# Computed mutations in a minibinder against a Planctomycetota cupin

## Target and site

The target is a cupin from Planctomycetota, and the sequence shown may be only one domain of the protein. Cupins are a large family built on a small β-barrel fold.

Target sequence: MPMLRTRLDPTNTDSVEMDGVKDVSMRVLLGREHGMPHFSMRHFVVEPDGHTPHHSHDYEHQVIVLAGRGEAEQAGEIQSIEPGDVLFVEAGAEHQFRNTGEAPMQFVCLVPRQRDGGGEVPGS

The binder is a 76-residue minibinder.

Starting binder sequence: LRIRVEDDAGVLDLRLSGASRAERRRVAISSVPSLLRQHPSPGRRIRLSFRADNPSDPEEERARRELQADLLAFFF

Computed backbone of the complex, before any changes:
Amino acid sequence: MPMLRTRLDPTNTDSVEMDGVKDVSMRVLLGREHGMPHFSMRHFVVEPDGHTPHHSHDYEHQVIVLAGRGEAEQAGEIQSIEPGDVLFVEAGAEHQFRNTGEAPMQFVCLVPRQRDGGGEVPGS
Amino acid sequence: LRIRVEDDAGVLDLRLSGASRAERRRVAISSVPSLLRQHPSPGRRIRLSFRADNPSDPEEERARRELQADLLAFFF
């Protein structure tokens, strides 16, 4: 049986608009719908001056920055980020990613599969 | 309580009636992606907004805010 295979393609992402979010698109690369048992892997594209929500939740992110540059904020601490950076966003910490550059910022983010359904174990 | 899902194909309202935050979140997270898959197109522009049927009810307004936060956590 062939391996499930997909490619990163920033033009194959959906722009998701919600209060607190500016110019962000995303695609679930591998997640619940692909049968992933433990993690969902998502691709994000943040346009210049765009940002993810400033929010917290009870699960972590594991992030790798692929392109562009910007800032990552966690619990009020701001760090510049660039391609190749690998980040741990702590569960419960307020956080936000911002594109401070002039090119799209791209990153891949893993979250727990239990948490991509809102952080509950099955049967809760 | 409703989630309005707007994309290039149109507008759909999803009514949430679960009694608890966990139930509302579970229904929303299973339902919103399913609705979006019914109208697939590359590079869609998806807008989500959240509406209390009775915005004067503080408990329903809190549920609306919780649902928005839960969907923000789901997508981002």

All structures and all effects on binding described here were computed, not measured.

In the starting model, the binder laid a strand (residues 45 to 50) along the target's Asp14 to Met18. The target's Asp14 and Glu17 make this edge acidic, and the binder met them with Arg44, Arg45 and Arg47. At the far end of the binder, Phe75 and Phe76 covered a greasy patch that included the target's Val16, Val21, Val24, Phe44 and Pro53. On the binder's first helix, Arg37 paired with the target's Glu33.

Each round below tested its mutations together on the working design, the best version so far.

## Round 1: aspartate 8 to serine, leucine 71 to methionine

Asp8 sat in a loop with no steady target contact. Leu71, in the second helix, only grazed the target's Met18. The double mutant is predicted to stabilize the complex, and both changes were carried forward. Met71 touched Met18 as lightly as leucine had, while the backbone of the binder's Phe74 gained a hydrogen bond to the target's Arg115. These contacts do not clearly explain the gain.

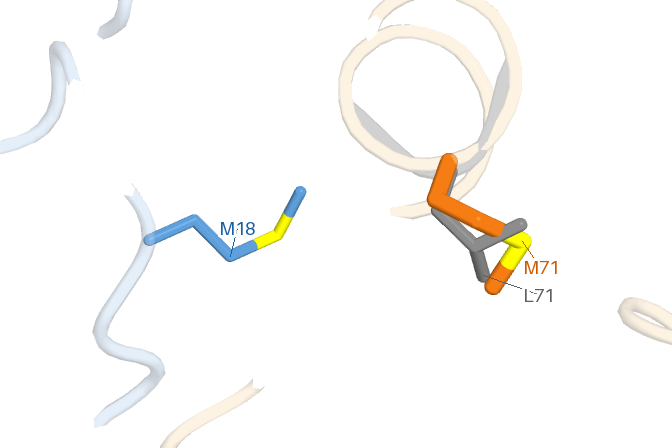
Close-up of leucine 71 to methionine beside the target's Met18, with the old side chain in gray, the new one in orange and the target in blue. In every panel, a dashed line is a polar contact in that particular model; only those that persist from model to model count as bonds in the text.

## Round 2: glycine 43 to glutamine, methionine 71 to tryptophan

Gly43, in the loop before the binding strand, shared a backbone hydrogen bond with the target's Thr13. Met71 made only slight contact with Met18. The pair is predicted to destabilize the complex strongly, so the working design stood. Gln43 replaced the backbone bond with side-chain hydrogen bonds to Thr13, and Trp71 gained nothing firm. The bulk added at a glycine may have strained the loop, though the contacts alone do not account for so large a loss.

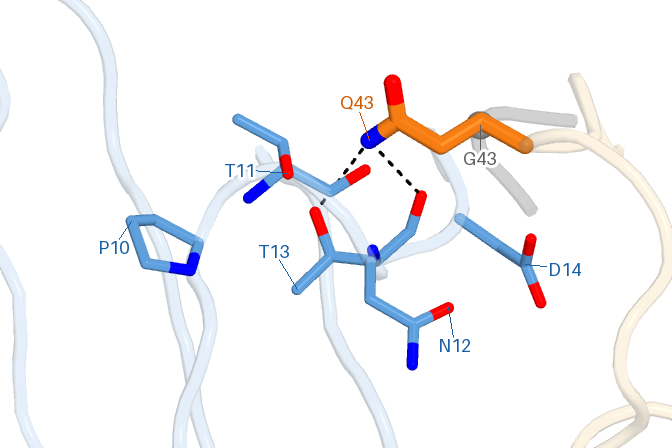
Close-up of glycine 43 to glutamine near the target's Pro10, Thr11, Asn12, Thr13 and Asp14.

## Round 3: arginine 37 to alanine, arginine 47 to glutamate

Both arginines formed salt bridges with acidic target residues: Arg37 with Glu33, and Arg47, in the strand, with Glu17. The double mutant underperformed the working design in silico and was set aside. Ala37 had no steady contact, and Glu47 lay against Glu17 with a matching negative charge. Lost attraction at one site and repulsion at the other probably both contributed.

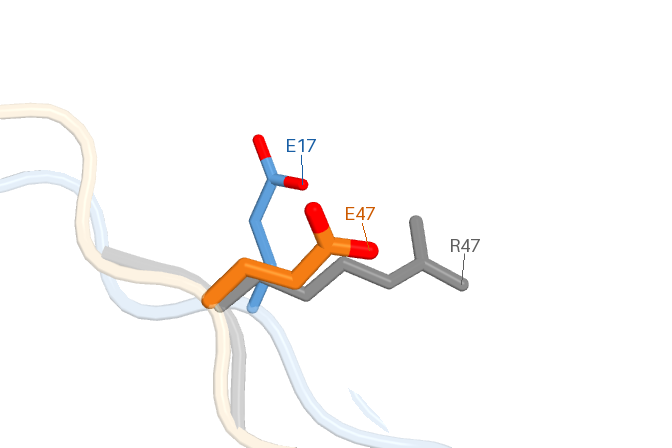
Close-up of arginine 47 to glutamate beside the target's Glu17.

## Round 4: arginine 45 to isoleucine, arginine 47 to methionine

These neighbouring strand positions both paired with the target's Glu17, and Arg45 also rested on Ser15. With both arginines replaced, the modelled interaction became far weaker, and neither mutation was kept. Ile45 and Met47 still lay against the same residues, but without charge. Losing both salt bridges to Glu17 is the likely reason.

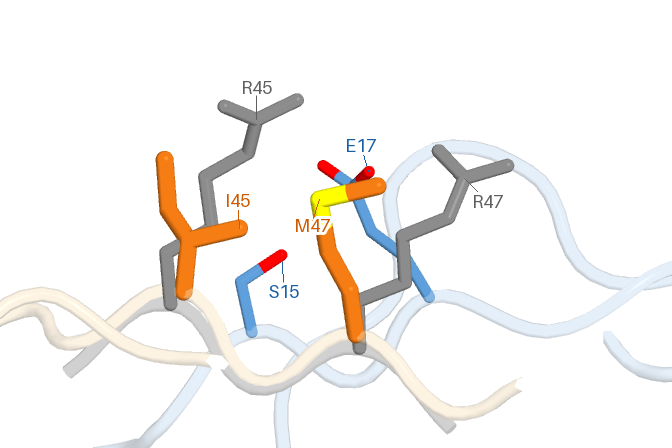
Close-up of arginine 45 to isoleucine and arginine 47 to methionine near the target's Ser15 and Glu17.

## Round 5: arginine 25 to phenylalanine, glycine 43 to leucine, phenylalanine 50 to leucine

The side chain of Arg25, in the first helix, hydrogen-bonded to the backbone of the target's Arg115. Gly43 kept its backbone bond to Thr13, and Phe50, in the strand, covered Met18. Together the three mutations are predicted to be severely damaging, and the working design did not change. The variant had no reliable modelled placement, so its contacts cannot show which change mattered most.

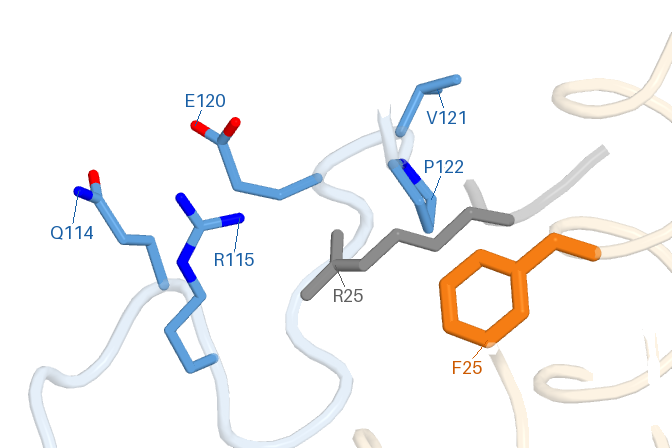
Close-up of arginine 25 to phenylalanine near the target's Gln114, Arg115, Glu120, Val121 and Pro122.

## Round 6: arginine 44 to threonine, arginine 45 to lysine, phenylalanine 74 to leucine

Arg44 combined a salt bridge to the target's Asp14 with backbone hydrogen bonds to Asp14 and Ser15. Arg45 paired with Glu17. Phe74, near the end of the second helix, lay against Arg115 and Asp116. The triple mutant is predicted to destabilize the complex and was not adopted. Lys45 kept its salt bridge and Thr44 kept the backbone bonds, but the charge pairing with Asp14 was gone and Leu74 had only faint contacts. The lost salt bridge may explain part of the decline.

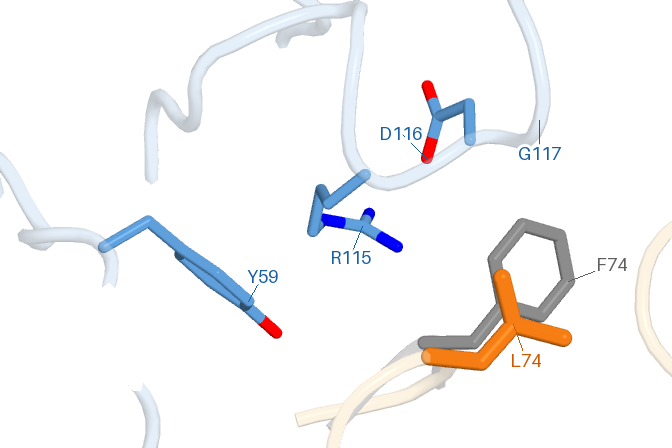
Close-up of phenylalanine 74 to leucine near the target's Tyr59, Arg115, Asp116 and Gly117.

## Round 7: leucine 72 to alanine, phenylalanine 74 to leucine

Leu72, in the second helix, lay against the target's Met18 and Pro53, while Phe74 again touched Arg115 and Asp116. This pair underperformed in silico, leaving the working design as it was. Ala72 still reached Met18 but not Pro53, and Leu74 moved its contact to Pro122. Less buried greasy surface is a plausible cause, although the two effects cannot be separated.

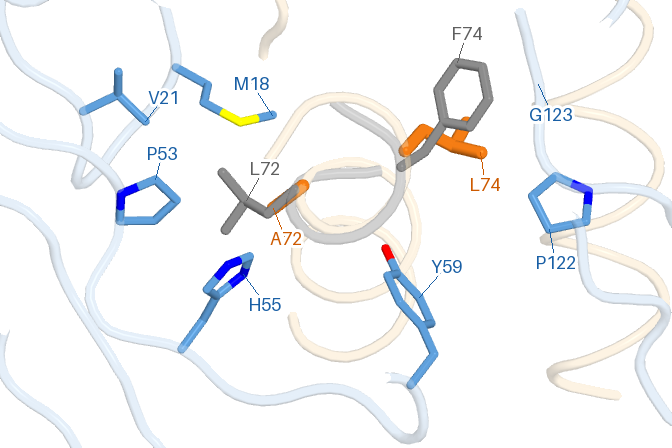
Close-up of phenylalanine 74 to leucine and leucine 72 to alanine near the target's Met18, Val21, Pro53, His55, Tyr59, Pro122 and Gly123.

## Round 8: arginine 45 to tyrosine, phenylalanine 74 to tyrosine

Here the salt bridge from Arg45 to the target's Glu17 was removed, and Phe74 gained a hydroxyl group. The pair is predicted to be tolerated, with essentially no net change, and was not carried forward. Tyr45 kept only its contact with Ser15, and Tyr74 made slight contact with Arg42 and Tyr59. Small gains elsewhere, including a Gln68 side-chain hydrogen bond to the backbone of Asp19, may have offset the losses.

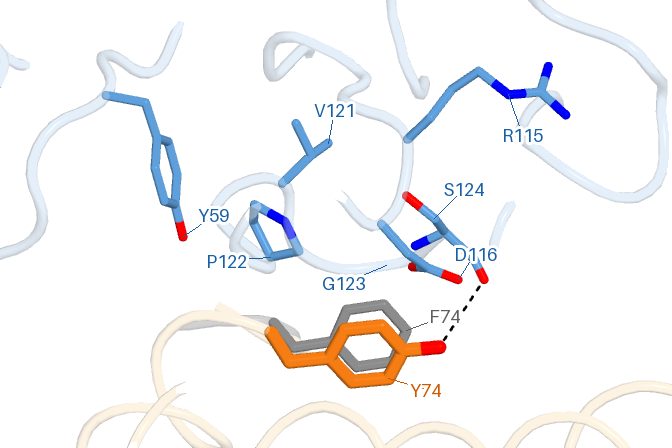
Close-up of phenylalanine 74 to tyrosine near the target's Tyr59, Arg115, Asp116, Val121, Pro122, Gly123 and Ser124.

## Round 9: isoleucine 29 to arginine, arginine 47 to tryptophan, glutamine 68 to serine, phenylalanine 75 to asparagine

Ile29, in the first helix, rested on the target's Asp116 and Gly117. Arg47 paired with Glu17, Gln68 brushed Asp19, and Phe75 covered Val16 and Met18. Combined, the four mutations are predicted to be heavily damaging, and none was retained. No dependable placement emerged, so the contacts offer no explanation. Replacing greasy Phe75 with a polar residue is one likely contributor among several.

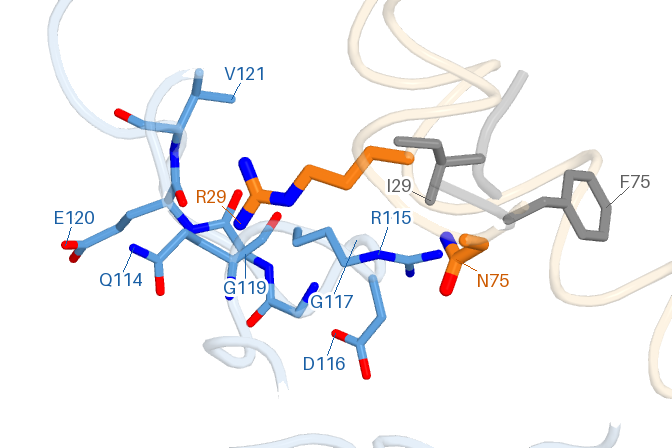
Close-up of phenylalanine 75 to asparagine and isoleucine 29 to arginine, laid onto the earlier design's pose, near the target's Gln114 to Val121.

## Round 10: leucine 48 to asparagine, glutamine 68 to phenylalanine

Leu48, mid-strand, shared a backbone hydrogen bond with the target's Glu17 and lay on Met18. Gln68, in the second helix, only brushed Asp19. The complex is predicted to be much less stable with both replaced, and the working design was retained. Phe68 gained contact with Met18 and Asp19, but Asn48 lost the backbone bond and most of its packing. That loss probably outweighed the new aromatic contact.

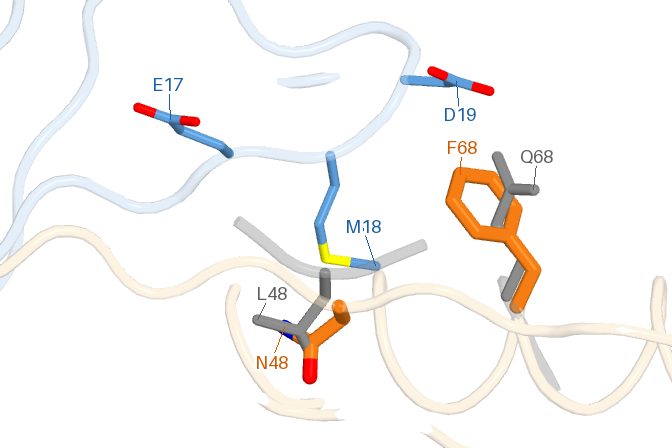
Close-up of leucine 48 to asparagine and glutamine 68 to phenylalanine near the target's Glu17, Met18 and Asp19.

## Round 11: isoleucine 29 to valine, proline 33 to arginine, serine 34 to alanine, leucine 72 to alanine

Three of these positions lie in the first helix. Ile29 touched the target's Asp116 and Gly117, while Pro33 and Ser34 had no steady contact. Leu72, in the second helix, lay on Met18 and Pro53. The combination outperformed the working design in silico, and all four mutations were carried forward. Val29 and Ala72 made fewer contacts, and Arg33 lay against Arg32 despite their like charges. The contacts do not explain the improvement; removing a proline from a helix may have helped the binder's own fold.

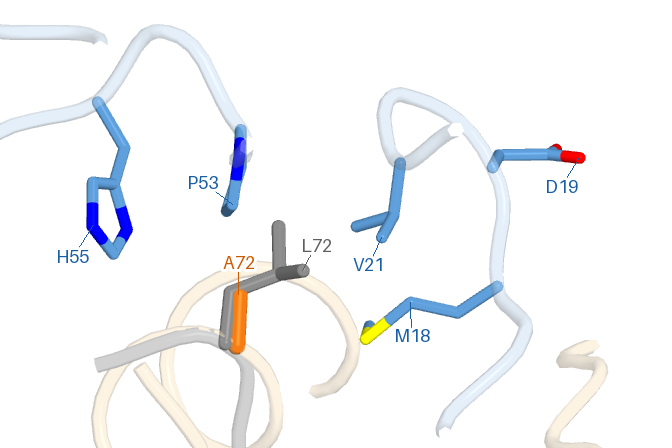
Close-up of leucine 72 to alanine near the target's Met18, Asp19, Val21, Pro53 and His55.

## Round 12: arginine 44 to serine, isoleucine 46 to histidine, glutamine 68 to asparagine

Arg44 held its salt bridge to the target's Asp14. Ile46 also lay on Asp14 and shared backbone hydrogen bonds with Ser15 and Glu17, and Gln68 grazed Met18 and Asp19. The triple mutant is predicted to be strongly destabilizing and was dropped. The backbone bonds survived, and both His46 and Asn68 gained side-chain hydrogen bonds, to Asp14 and to the backbone of Asp19. These apparently did not make up for the lost salt bridge.

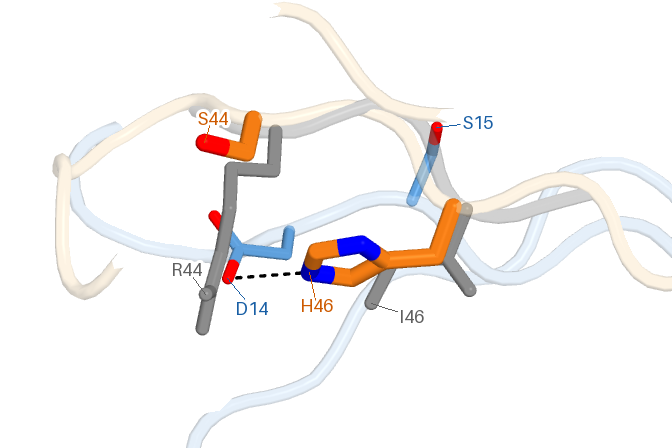
Close-up of isoleucine 46 to histidine and arginine 44 to serine near the target's Asp14 and Ser15.

## Round 13: isoleucine 46 to glutamate, alanine 72 to leucine, alanine 73 to valine

Ile46 again covered the target's Asp14, and Ala72 rested on Met18. Ala73 touched His57 and made a backbone hydrogen bond to Tyr59. The modelled interaction became far weaker, so the working design stayed in place. The variant's placement was too uncertain to read its contacts, but a glutamate facing Asp14 would be expected to repel it.

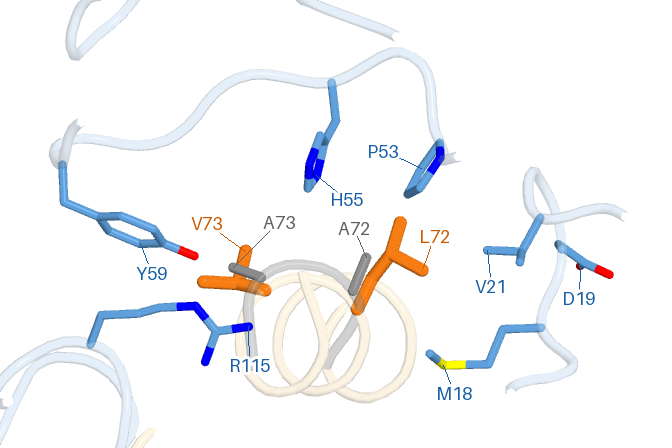
Close-up of alanine 73 to valine and alanine 72 to leucine near the target's Met18, Asp19, Val21, Pro53, His55, Tyr59 and Arg115.

## Round 14: arginine 44 to alanine, phenylalanine 50 to aspartate, phenylalanine 75 to asparagine

This set removed the charge that paired with the target's Asp14 and two aromatic rings, Phe50 on Met18 and Phe75 on Val16. It is predicted to be very damaging, and nothing was carried forward. Again the model gave no trustworthy placement. Putting polar or charged groups against greasy target residues is a reasonable suspect, but the contributions cannot be divided.

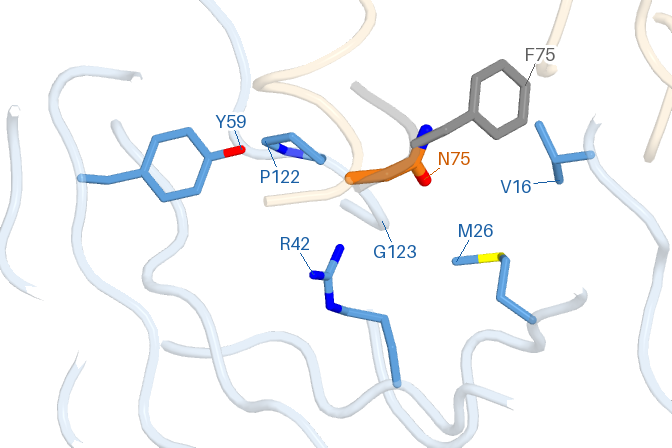
Close-up of phenylalanine 75 to asparagine, laid onto the earlier design's pose, near the target's Val16, Met26, Arg42, Tyr59, Pro122 and Gly123.

## Round 15: asparagine 54 to aspartate, phenylalanine 74 to leucine

Neither residue had a steady target contact in the working design at this stage: Asn54 lies in a loop and Phe74 in the second helix. The pair is predicted to be neutral, and the working design was left alone. Leu74 made only light contact with the target's Arg42, Asp116 and Gly117, which fits the absence of any clear effect.

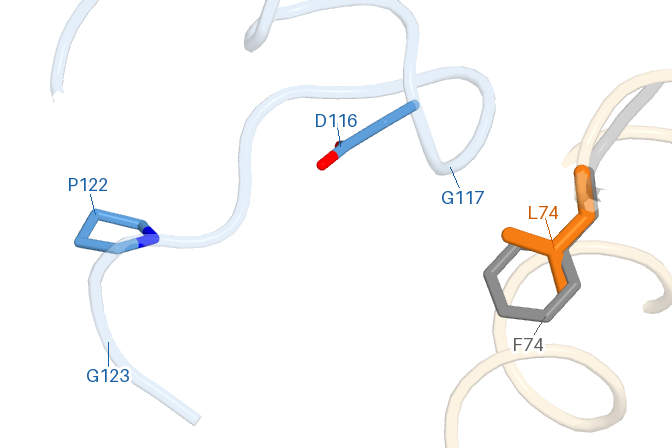
Close-up of phenylalanine 74 to leucine near the target's Asp116, Gly117, Pro122 and Gly123.

## Round 16: valine 29 to proline, arginine 33 to methionine, arginine 37 to histidine, phenylalanine 76 to asparagine

Phe76, at the binder's end, filled the greasy patch of Val16, Met18, Val21, Val24, Phe44 and Pro53 on the target. Arg33 lay on Arg32, Arg37 was near Glu33, and Val29 had no steady contact. The four mutations together are predicted to destabilize the complex greatly, and all were discarded. The binder shifted on the target, and Asn76 formed hydrogen bonds around Pro53, His57, His61 and His95. A polar side chain is probably a poor substitute for the ring in that patch.

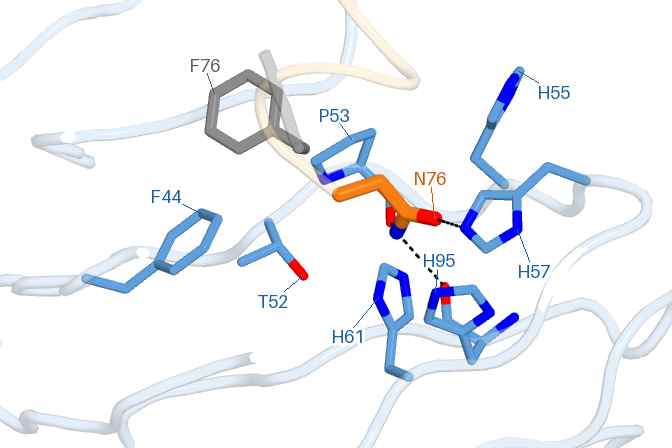
Close-up of phenylalanine 76 to asparagine near the target's Phe44, Thr52, Pro53, His55, His57, His61 and His95.

## Round 17: arginine 33 to lysine, leucine 48 to tyrosine, phenylalanine 74 to methionine

Arg33 lay on the target's Arg32, Leu48 shared its backbone bond with Glu17, and Phe74 had no steady contact. The trio underperformed badly in silico and went no further. Tyr48 kept the backbone bond and reached Val16 and Met18, yet Phe50 and Ala72 both lost their contact with Met18. The larger ring may have crowded its neighbours.

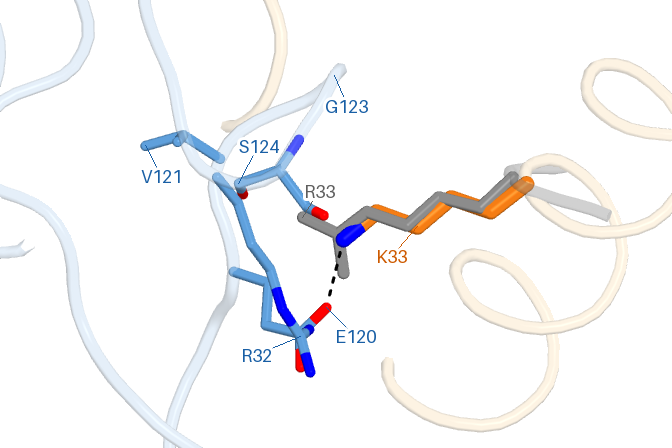
Close-up of arginine 33 to lysine near the target's Arg32, Glu120, Val121, Gly123 and Ser124.

## Round 18: arginine 47 to glutamate, phenylalanine 75 to tyrosine

Arg47 paired with the target's Glu17, and Phe75 covered Val16. The double mutant is predicted to be damaging, so the working design remained. Tyr75 kept Val16 and added Met26, but Glu47 now sat against Glu17. Replacing attraction with repulsion there is the simplest explanation.

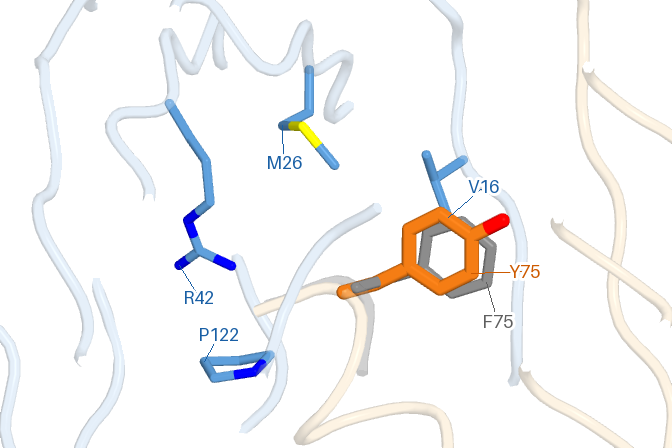
Close-up of phenylalanine 75 to tyrosine near the target's Val16, Met26, Arg42 and Pro122.

## Round 19: isoleucine 3 to leucine, glutamine 68 to leucine, phenylalanine 74 to leucine

Ile3, in the first strand, and Phe74 had no steady target contact, while Gln68 brushed Met18 and Asp19. The triple mutant is predicted to be advantageous, and it became the working design. Leu68 now lay firmly on Met18 and Asp19, and Leu74 on Pro122. Added greasy contact with Met18 and Pro122 is a likely source of the gain, though the three mutations were not tested separately.

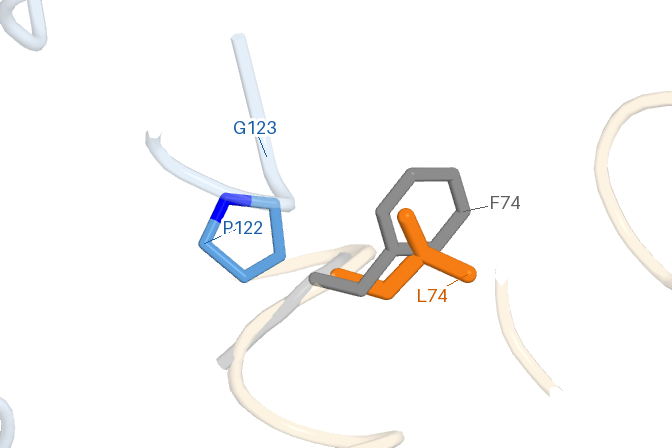
Close-up of phenylalanine 74 to leucine near the target's Pro122 and Gly123.

## The final design

The design from round 19 was the best overall, and it is predicted to form a far more stable complex than the starting binder.

Final binder sequence: LRLRVEDSAGVLDLRLSGASRAERRRVAVSSVRALLRQHPSPGRRIRLSFRADNPSDPEEERARRELLADMAALFF

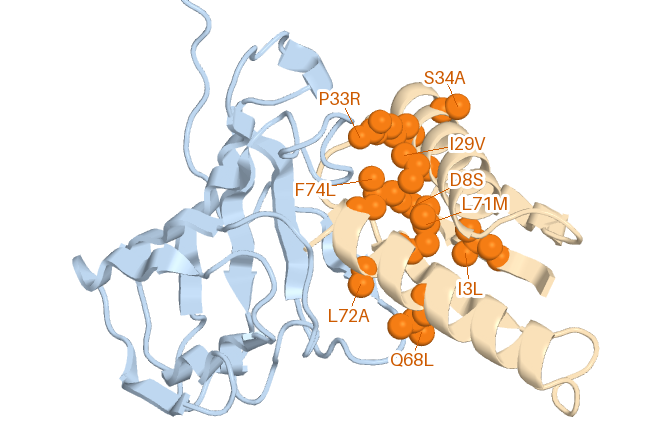
The whole final complex, with the target in pale blue, the binder in pale orange and the side chains that differ from the start as orange spheres.

## What this target wants from a binder

The predictions favor positive charge facing the target's acidic edge. Arginine at 44, against Asp14, was never replaced without a loss, and neither was arginine at 47, against Glu17. Glutamate at 47 was unfavorable in two different combinations. Position 45 looks more forgiving, since tyrosine there was part of a neutral pair. Arginine at 37, near Glu33, also appears worth keeping.

Along the strand, the predictions favor isoleucine at 46, leucine at 48 and phenylalanine at 50. Every substitution tried at these positions came with a marked loss, even when the backbone hydrogen bonds survived. Glycine at 43 followed the same pattern.

At the binder's end, phenylalanine at 75 and 76 suits the greasy patch around Val16, Val24, Phe44 and Pro53, and asparagine at either position accompanied large losses. In the second helix, leucine at 68 is favored beside Met18. Position 74 depends on its surroundings: leucine there appeared in losing, neutral and winning combinations. Alanine at 72 likewise went from a losing pair to a winning set.

What to avoid, on these predictions, is negative charge near Asp14 or Glu17 and polar side chains in the greasy patch. Because every round combined mutations, these lessons describe consistent patterns, not isolated effects.